# Minibinder mutations against a Bacillales NUDIX hydrolase

Target, a NUDIX hydrolase from Bacillales: MERVDVVYALIYDDTNGKILMVGNKRENGSEWSLPGGARESGETLEQAVIRETFEETGLTVKIENLFAINEKFFPRAHAVIFTFVARIVGGEISIQDQNEITNISWINIKEAEKIMFYFPNGVQNLLKKGLVAPYYFQTK

Starting binder: MLKIKDVKNFQLGKFELAIANYKNGKGFFLFIDADKDGKIDYAAFIPNKKSKKSEEKIKKRKEKALEFVKKHAESTKEVDELEEILKKLEK

All structures and binding effects here were computed rather than measured, and the predictions may be mistaken.

## The binder's fourth strand and the loop before it

In the first trial, the binder mutation Lys39→Glu was predicted to be damaging. Neither the starting design nor the variant docked reliably, so contacts could not explain the result. The starting design remained the running best.

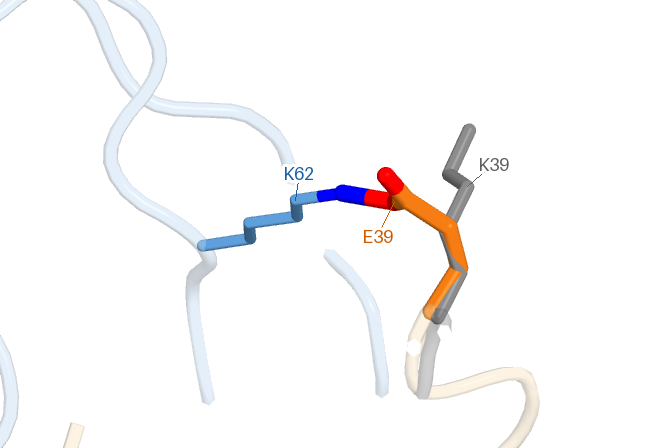
Lys39→Glu near target Lys62, with the old binder overlaid on the new pose (old side chain gray, new orange, target residues blue). Here and below, any dashes link polar atoms that lie close in one sampled model; the text follows the consensus of the predictions, so the two can differ.

Lys39→Glu + Ile40→Arg also had a negative predicted effect. The binder's placement stayed uncertain, leaving no interface to interpret.

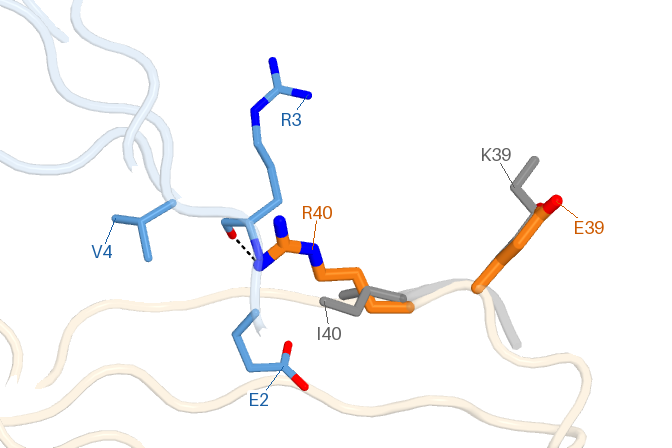
Lys39→Glu + Ile40→Arg near target Glu2, Arg3 and Val4, with the old binder overlaid on the new pose.

Ala43→Glu, in the fourth strand, left the binder less likely to bind, by the model. Again, no dependable pose emerged.

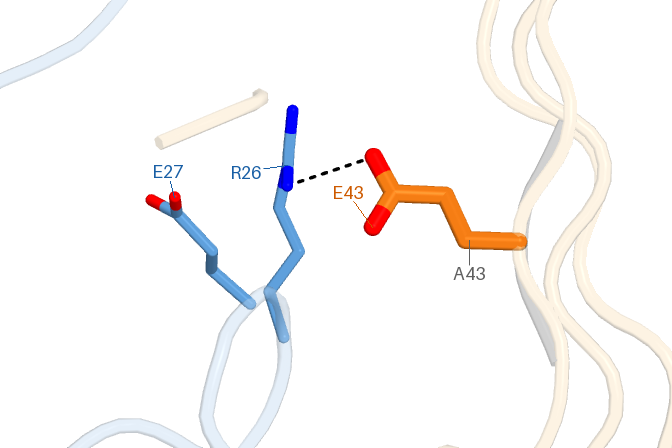
Ala43→Glu near target Arg26 and Glu27, with the old binder overlaid on the new pose.

Phe45→Gln was predicted to be strongly advantageous. The binder now took a defined position, with its Gln45 resting against target Phe54. The slimmer, more flexible glutamine may have fitted where a rigid ring could not. This variant became the running best.

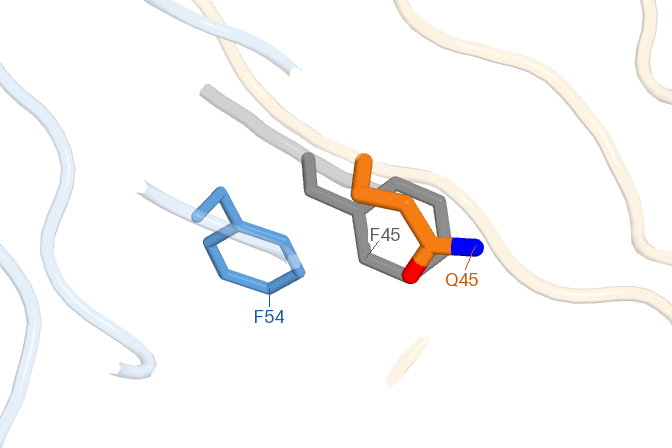
Phe45→Gln beside target Phe54.

## Contacts around target Ile50 and Phe137

The predicted effect of Ile40→Asn was negative. Binder Ile40 had packed against Glu46, Gln47 and Ile50 on a target helix, with a backbone hydrogen bond to Glu46. Asparagine kept that bond and added another to Glu46, but lost Gln47 and Ile50, while binder Lys39 lost its hydrogen bond to the target Ile63 backbone. The new polar contact apparently could not replace the lost packing.

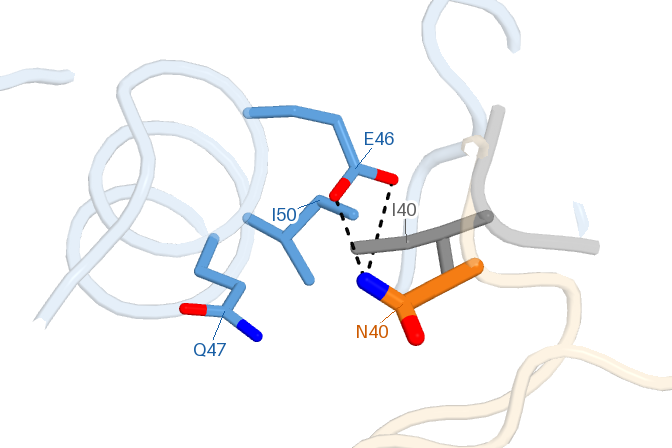
Ile40→Asn with target Glu46, Gln47 and Ile50.

Glu16→Lys + Ile40→Leu was predicted to be damaging. Binder Lys16 packed against target Thr139, which glutamate had only grazed, and Leu40 kept the isoleucine's partners. However, binder Tyr22 left target Arg51, and the bond from binder Lys39 to target Ile63 disappeared. Neither mutation could be blamed individually.

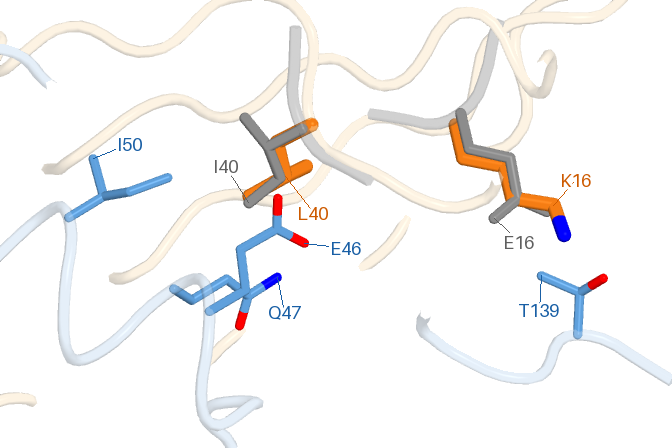
Glu16→Lys + Ile40→Leu with target Glu46, Gln47, Ile50 and Thr139.

With Leu2→Gln + Ile40→Phe, the binder was far less likely to bind, by the model. Binder residue 2 merely traded a glancing contact with target Glu40 for one with Ser41, and Phe40 kept the isoleucine's partners, but the pose shifted. Despite new hydrogen bonds from binder Tyr22, backbone bonds were lost between binder Gly38 and target Phe137 and from binder Lys39 to target Ile63. The bulky ring may have displaced the loop, though it was not tested alone.

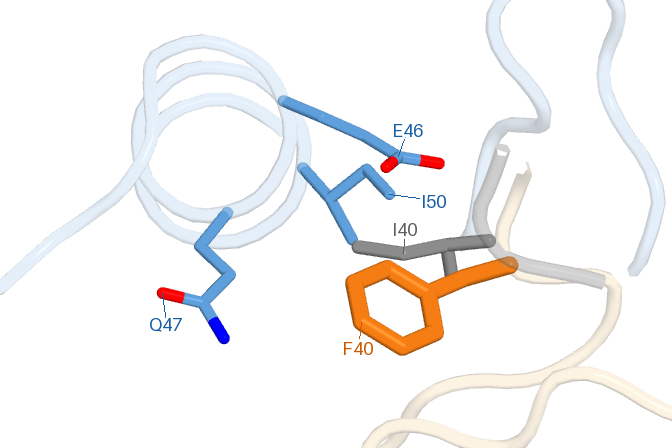
Ile40→Phe with target Glu46, Gln47 and Ile50.

Glu16→Arg had a positive predicted effect and was carried forward. Where glutamate had brushed target Thr139, binder Arg16 packed against target Phe137. Arginine's long chain and flat, charged tip suit an aromatic ring, which plausibly outweighed the loss of binder Lys39's bond to target Ile63.

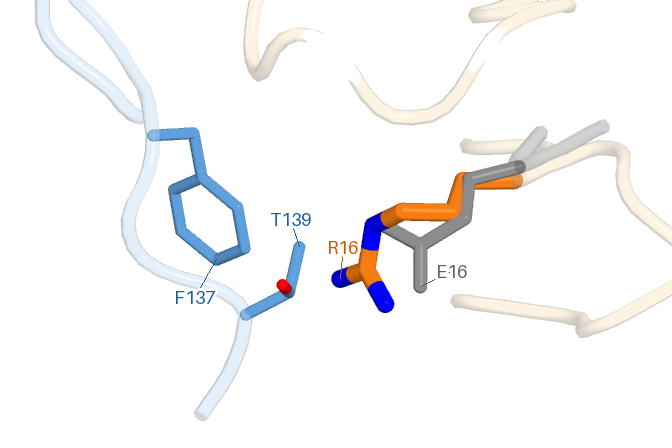
Glu16→Arg with target Phe137 and Thr139.

## The binder's second helix, loops and sheet

Glu90→Leu was predicted to be tolerated, with essentially no change. Neither side chain at this position in the binder's second helix touched the target consistently, and the running best was retained.

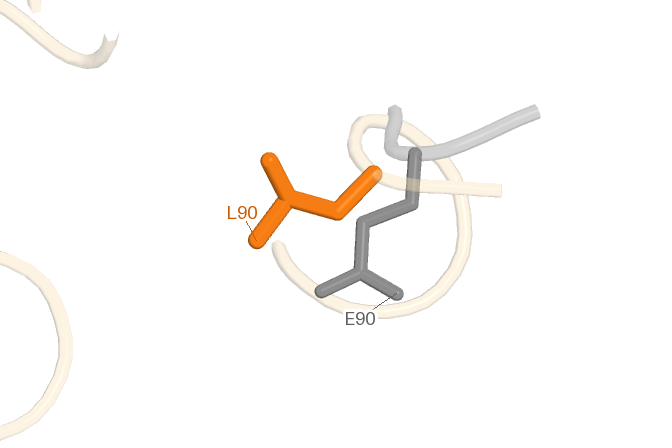
Glu90→Leu, with no target residue close enough to draw.

Lys39→Glu, tried again on the running best, was predicted to be damaging. Binder Lys39 had hydrogen-bonded to the backbone of target Glu64. Glutamate instead formed a salt bridge with target Lys62, and the bond between binder Gly38 and target Phe137 was lost. Lysine can donate to a backbone carbonyl whereas glutamate cannot, and such backbone contacts seemed to matter more than the new charge pair.

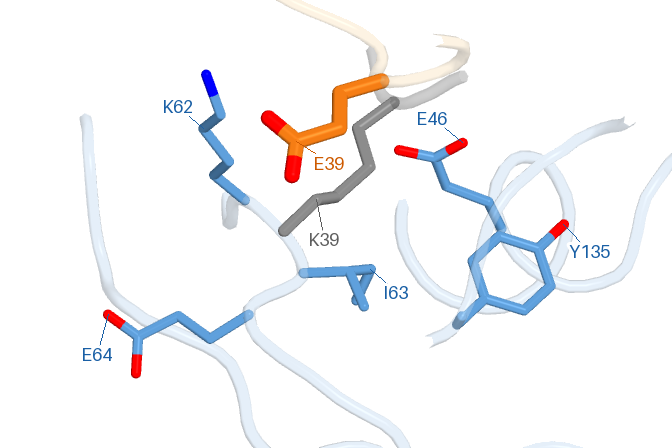
Lys39→Glu with target Glu46, Lys62, Ile63, Glu64 and Tyr135.

For Ile4→Val + Phe31→Pro + Lys39→Glu, the predicted effect was strongly negative. Binder Ile4 had packed against target Glu40 and Arg51, and binder Phe31 against target Gln47 and Ile50; the variant had no reliable pose. Proline removes the aromatic ring and tends to break strands, but its share was uncertain, especially as Lys39→Glu was unfavorable alone.

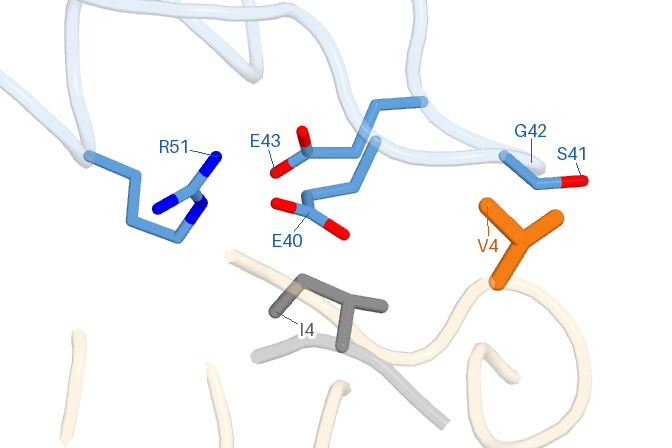
Ile4→Val near target Glu40, Gly42, Glu43 and Arg51, with the variant overlaid on the earlier pose.

Ala18→Val + Phe29→Leu was predicted to be severely damaging, and the model could no longer place the binder with confidence. Binder Ala18 had made only marginal contact with target Gln47, while binder Phe29 had lain against target Arg51 and Phe54. Losing the ring, crowding by valine, or both could have been responsible.

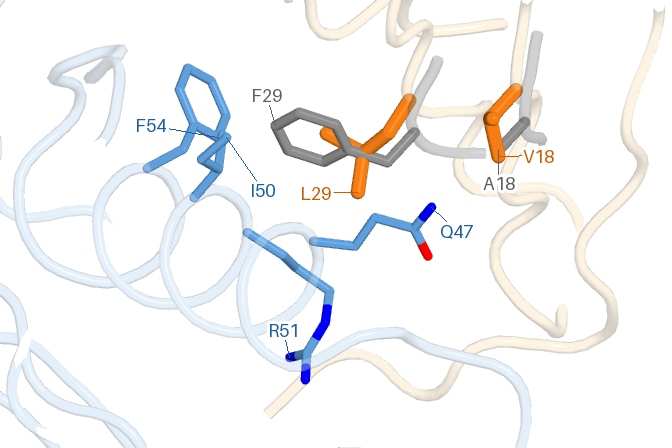
Ala18→Val + Phe29→Leu with target Gln47, Ile50, Arg51 and Phe54.

Asp41→Glu made no appreciable predicted difference and was not kept. Both acids formed a salt bridge with target Lys62, whose flexible side chain presumably accommodated either length. An added bridge from binder Asp37 to that lysine brought no evident benefit.

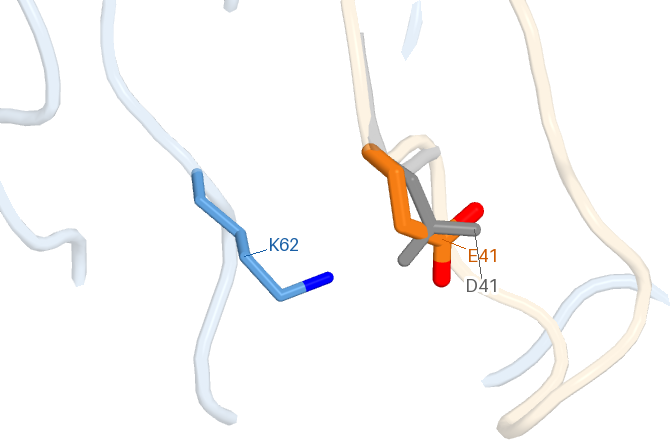
Asp41→Glu with target Lys62.

Tyr22→Phe + Phe29→Met made the binder less likely to bind, by the model. Without its hydroxyl, binder residue 22 lost a hydrogen bond to target Glu55 and packed against Arg51 instead. Binder Met29 still reached target Arg51 but no longer Phe54. Either loss might have contributed.

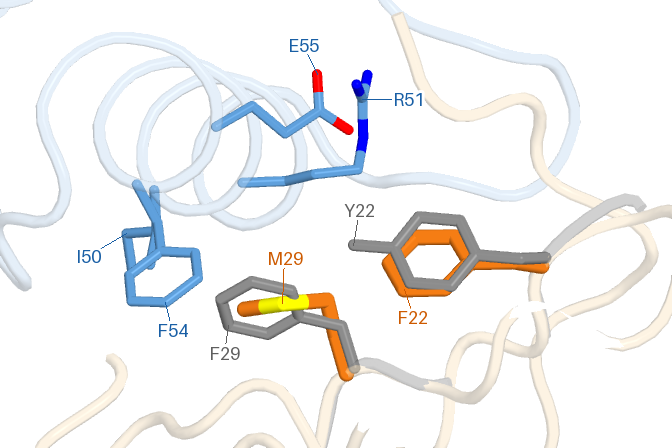
Tyr22→Phe + Phe29→Met with target Ile50, Arg51, Phe54 and Glu55.

Ala43→Gly was predicted to be tolerated but no better, so alanine stayed. Its methyl group had only skimmed target Ile50 and Thr60, whereas glycine made a backbone hydrogen bond to Thr60. Binder Phe29 and Ala44 also gained packing, but glycine's poor strand propensity may have offset these additions.

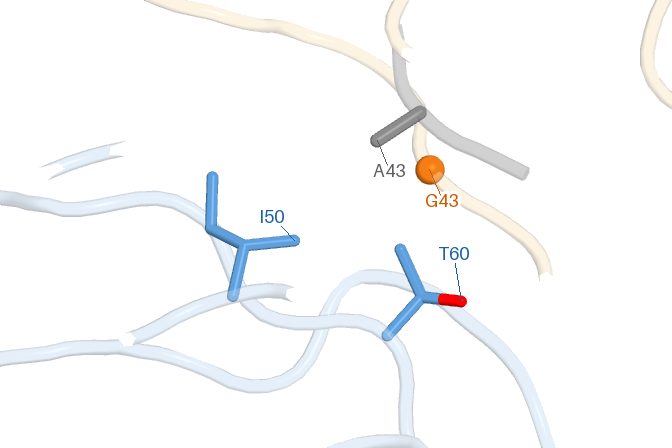
Ala43→Gly with target Ile50 and Thr60.

## The binder's helices, loop and N-terminus

Lys36→Gly + Ile58→Lys + Glu90→Leu was predicted to be advantageous and became the running best. None of the original residues contacted the target steadily, and afterwards only binder Gly36 grazed it, at Thr139. Binder Lys39 regained its bond to the target Ile63 backbone. Glycine may have let the loop settle, and Glu90→Leu alone had been neutral, but no single mutation could be credited.

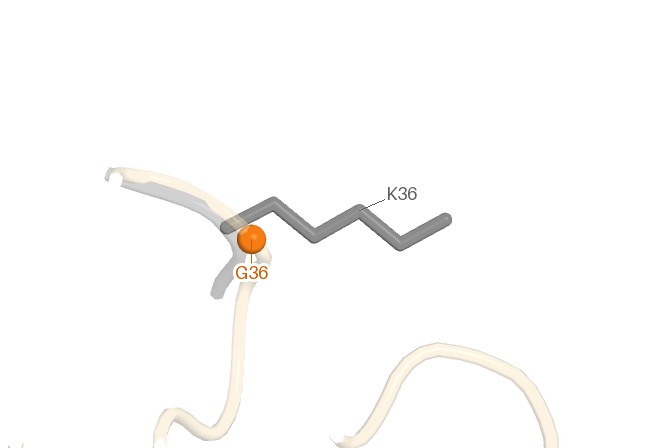
Lys36→Gly, with no target residue close enough to draw.

The predicted effect of Met1→Asn + Leu2→Arg was positive, and both were kept. Binder Met1 had packed against target Glu52, Glu55, Glu56 and Ile101 and made a backbone hydrogen bond to Glu100; Asn1 held no lasting contact. Binder residue 2 moved from brushing target Arg51 and Glu55 to brushing Glu40. Meanwhile, binder Lys3 gained a backbone hydrogen bond to target Glu40 and a salt bridge with Glu55, despite approaching the like-charged Arg51. The benefit may therefore have come from repositioning the terminus on this acidic surface.

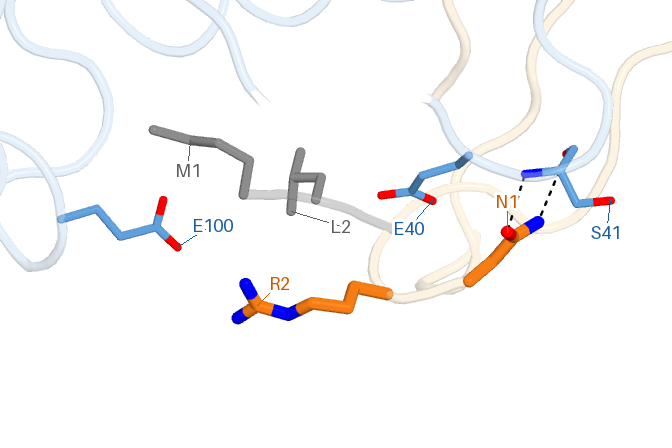
Met1→Asn + Leu2→Arg near target Glu40, Ser41 and Glu100, with the old binder overlaid on the new pose.

## The complex and the target's preferences

The best design overall carried Met1→Asn + Leu2→Arg + Glu16→Arg + Lys36→Gly + Phe45→Gln + Ile58→Lys + Glu90→Leu. It had a confidently modelled interface and was predicted to be far more likely to bind than the start.

Final binder: NRKIKDVKNFQLGKFRLAIANYKNGKGFFLFIDADGDGKIDYAAQIPNKKSKKSEEKKKKRKEKALEFVKKHAESTKEVDELEEILKKLLK

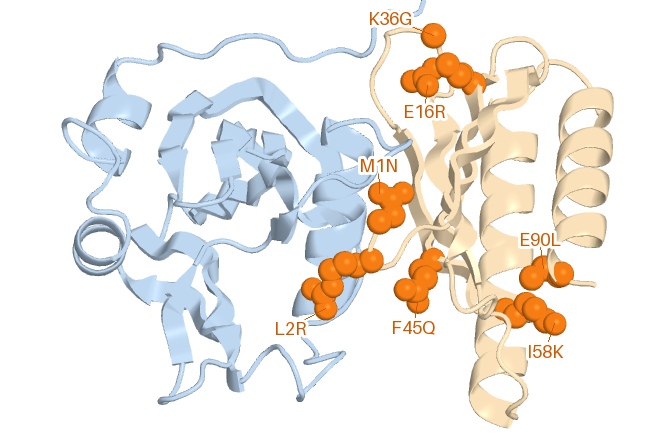
The final complex, with the target pale blue, the binder pale orange and side chains differing from the start as orange spheres.

The predictions favor a binder that covers the target helix bearing Gln47, Ile50, Arg51 and Phe54 with well-fitted side chains: phenylalanine at binder positions 29 and 31, isoleucine at 4 and 40, and glutamine rather than phenylalanine at 45. Support was strongest for Gln45, as positions 4, 29 and 31 were changed only in combinations.

Around that core, they favor binder Arg16 against target Phe137, an acid at binder position 41 for target Lys62, binder Lys3 for target Glu52 and Glu55, and the binder Tyr22 hydroxyl for Glu55. The binder loop is best kept able to hydrogen-bond to the target backbone, through Gly38 to Phe137 and Lys39 to Ile63 and Glu64.

The predictions argue against glutamate at binder position 39 and asparagine at 40 and, less certainly, against other replacements of Ile40, loss of the ring at 29, or proline at 31. An extra hydrogen bond or salt bridge was not enough by itself to improve predicted binding.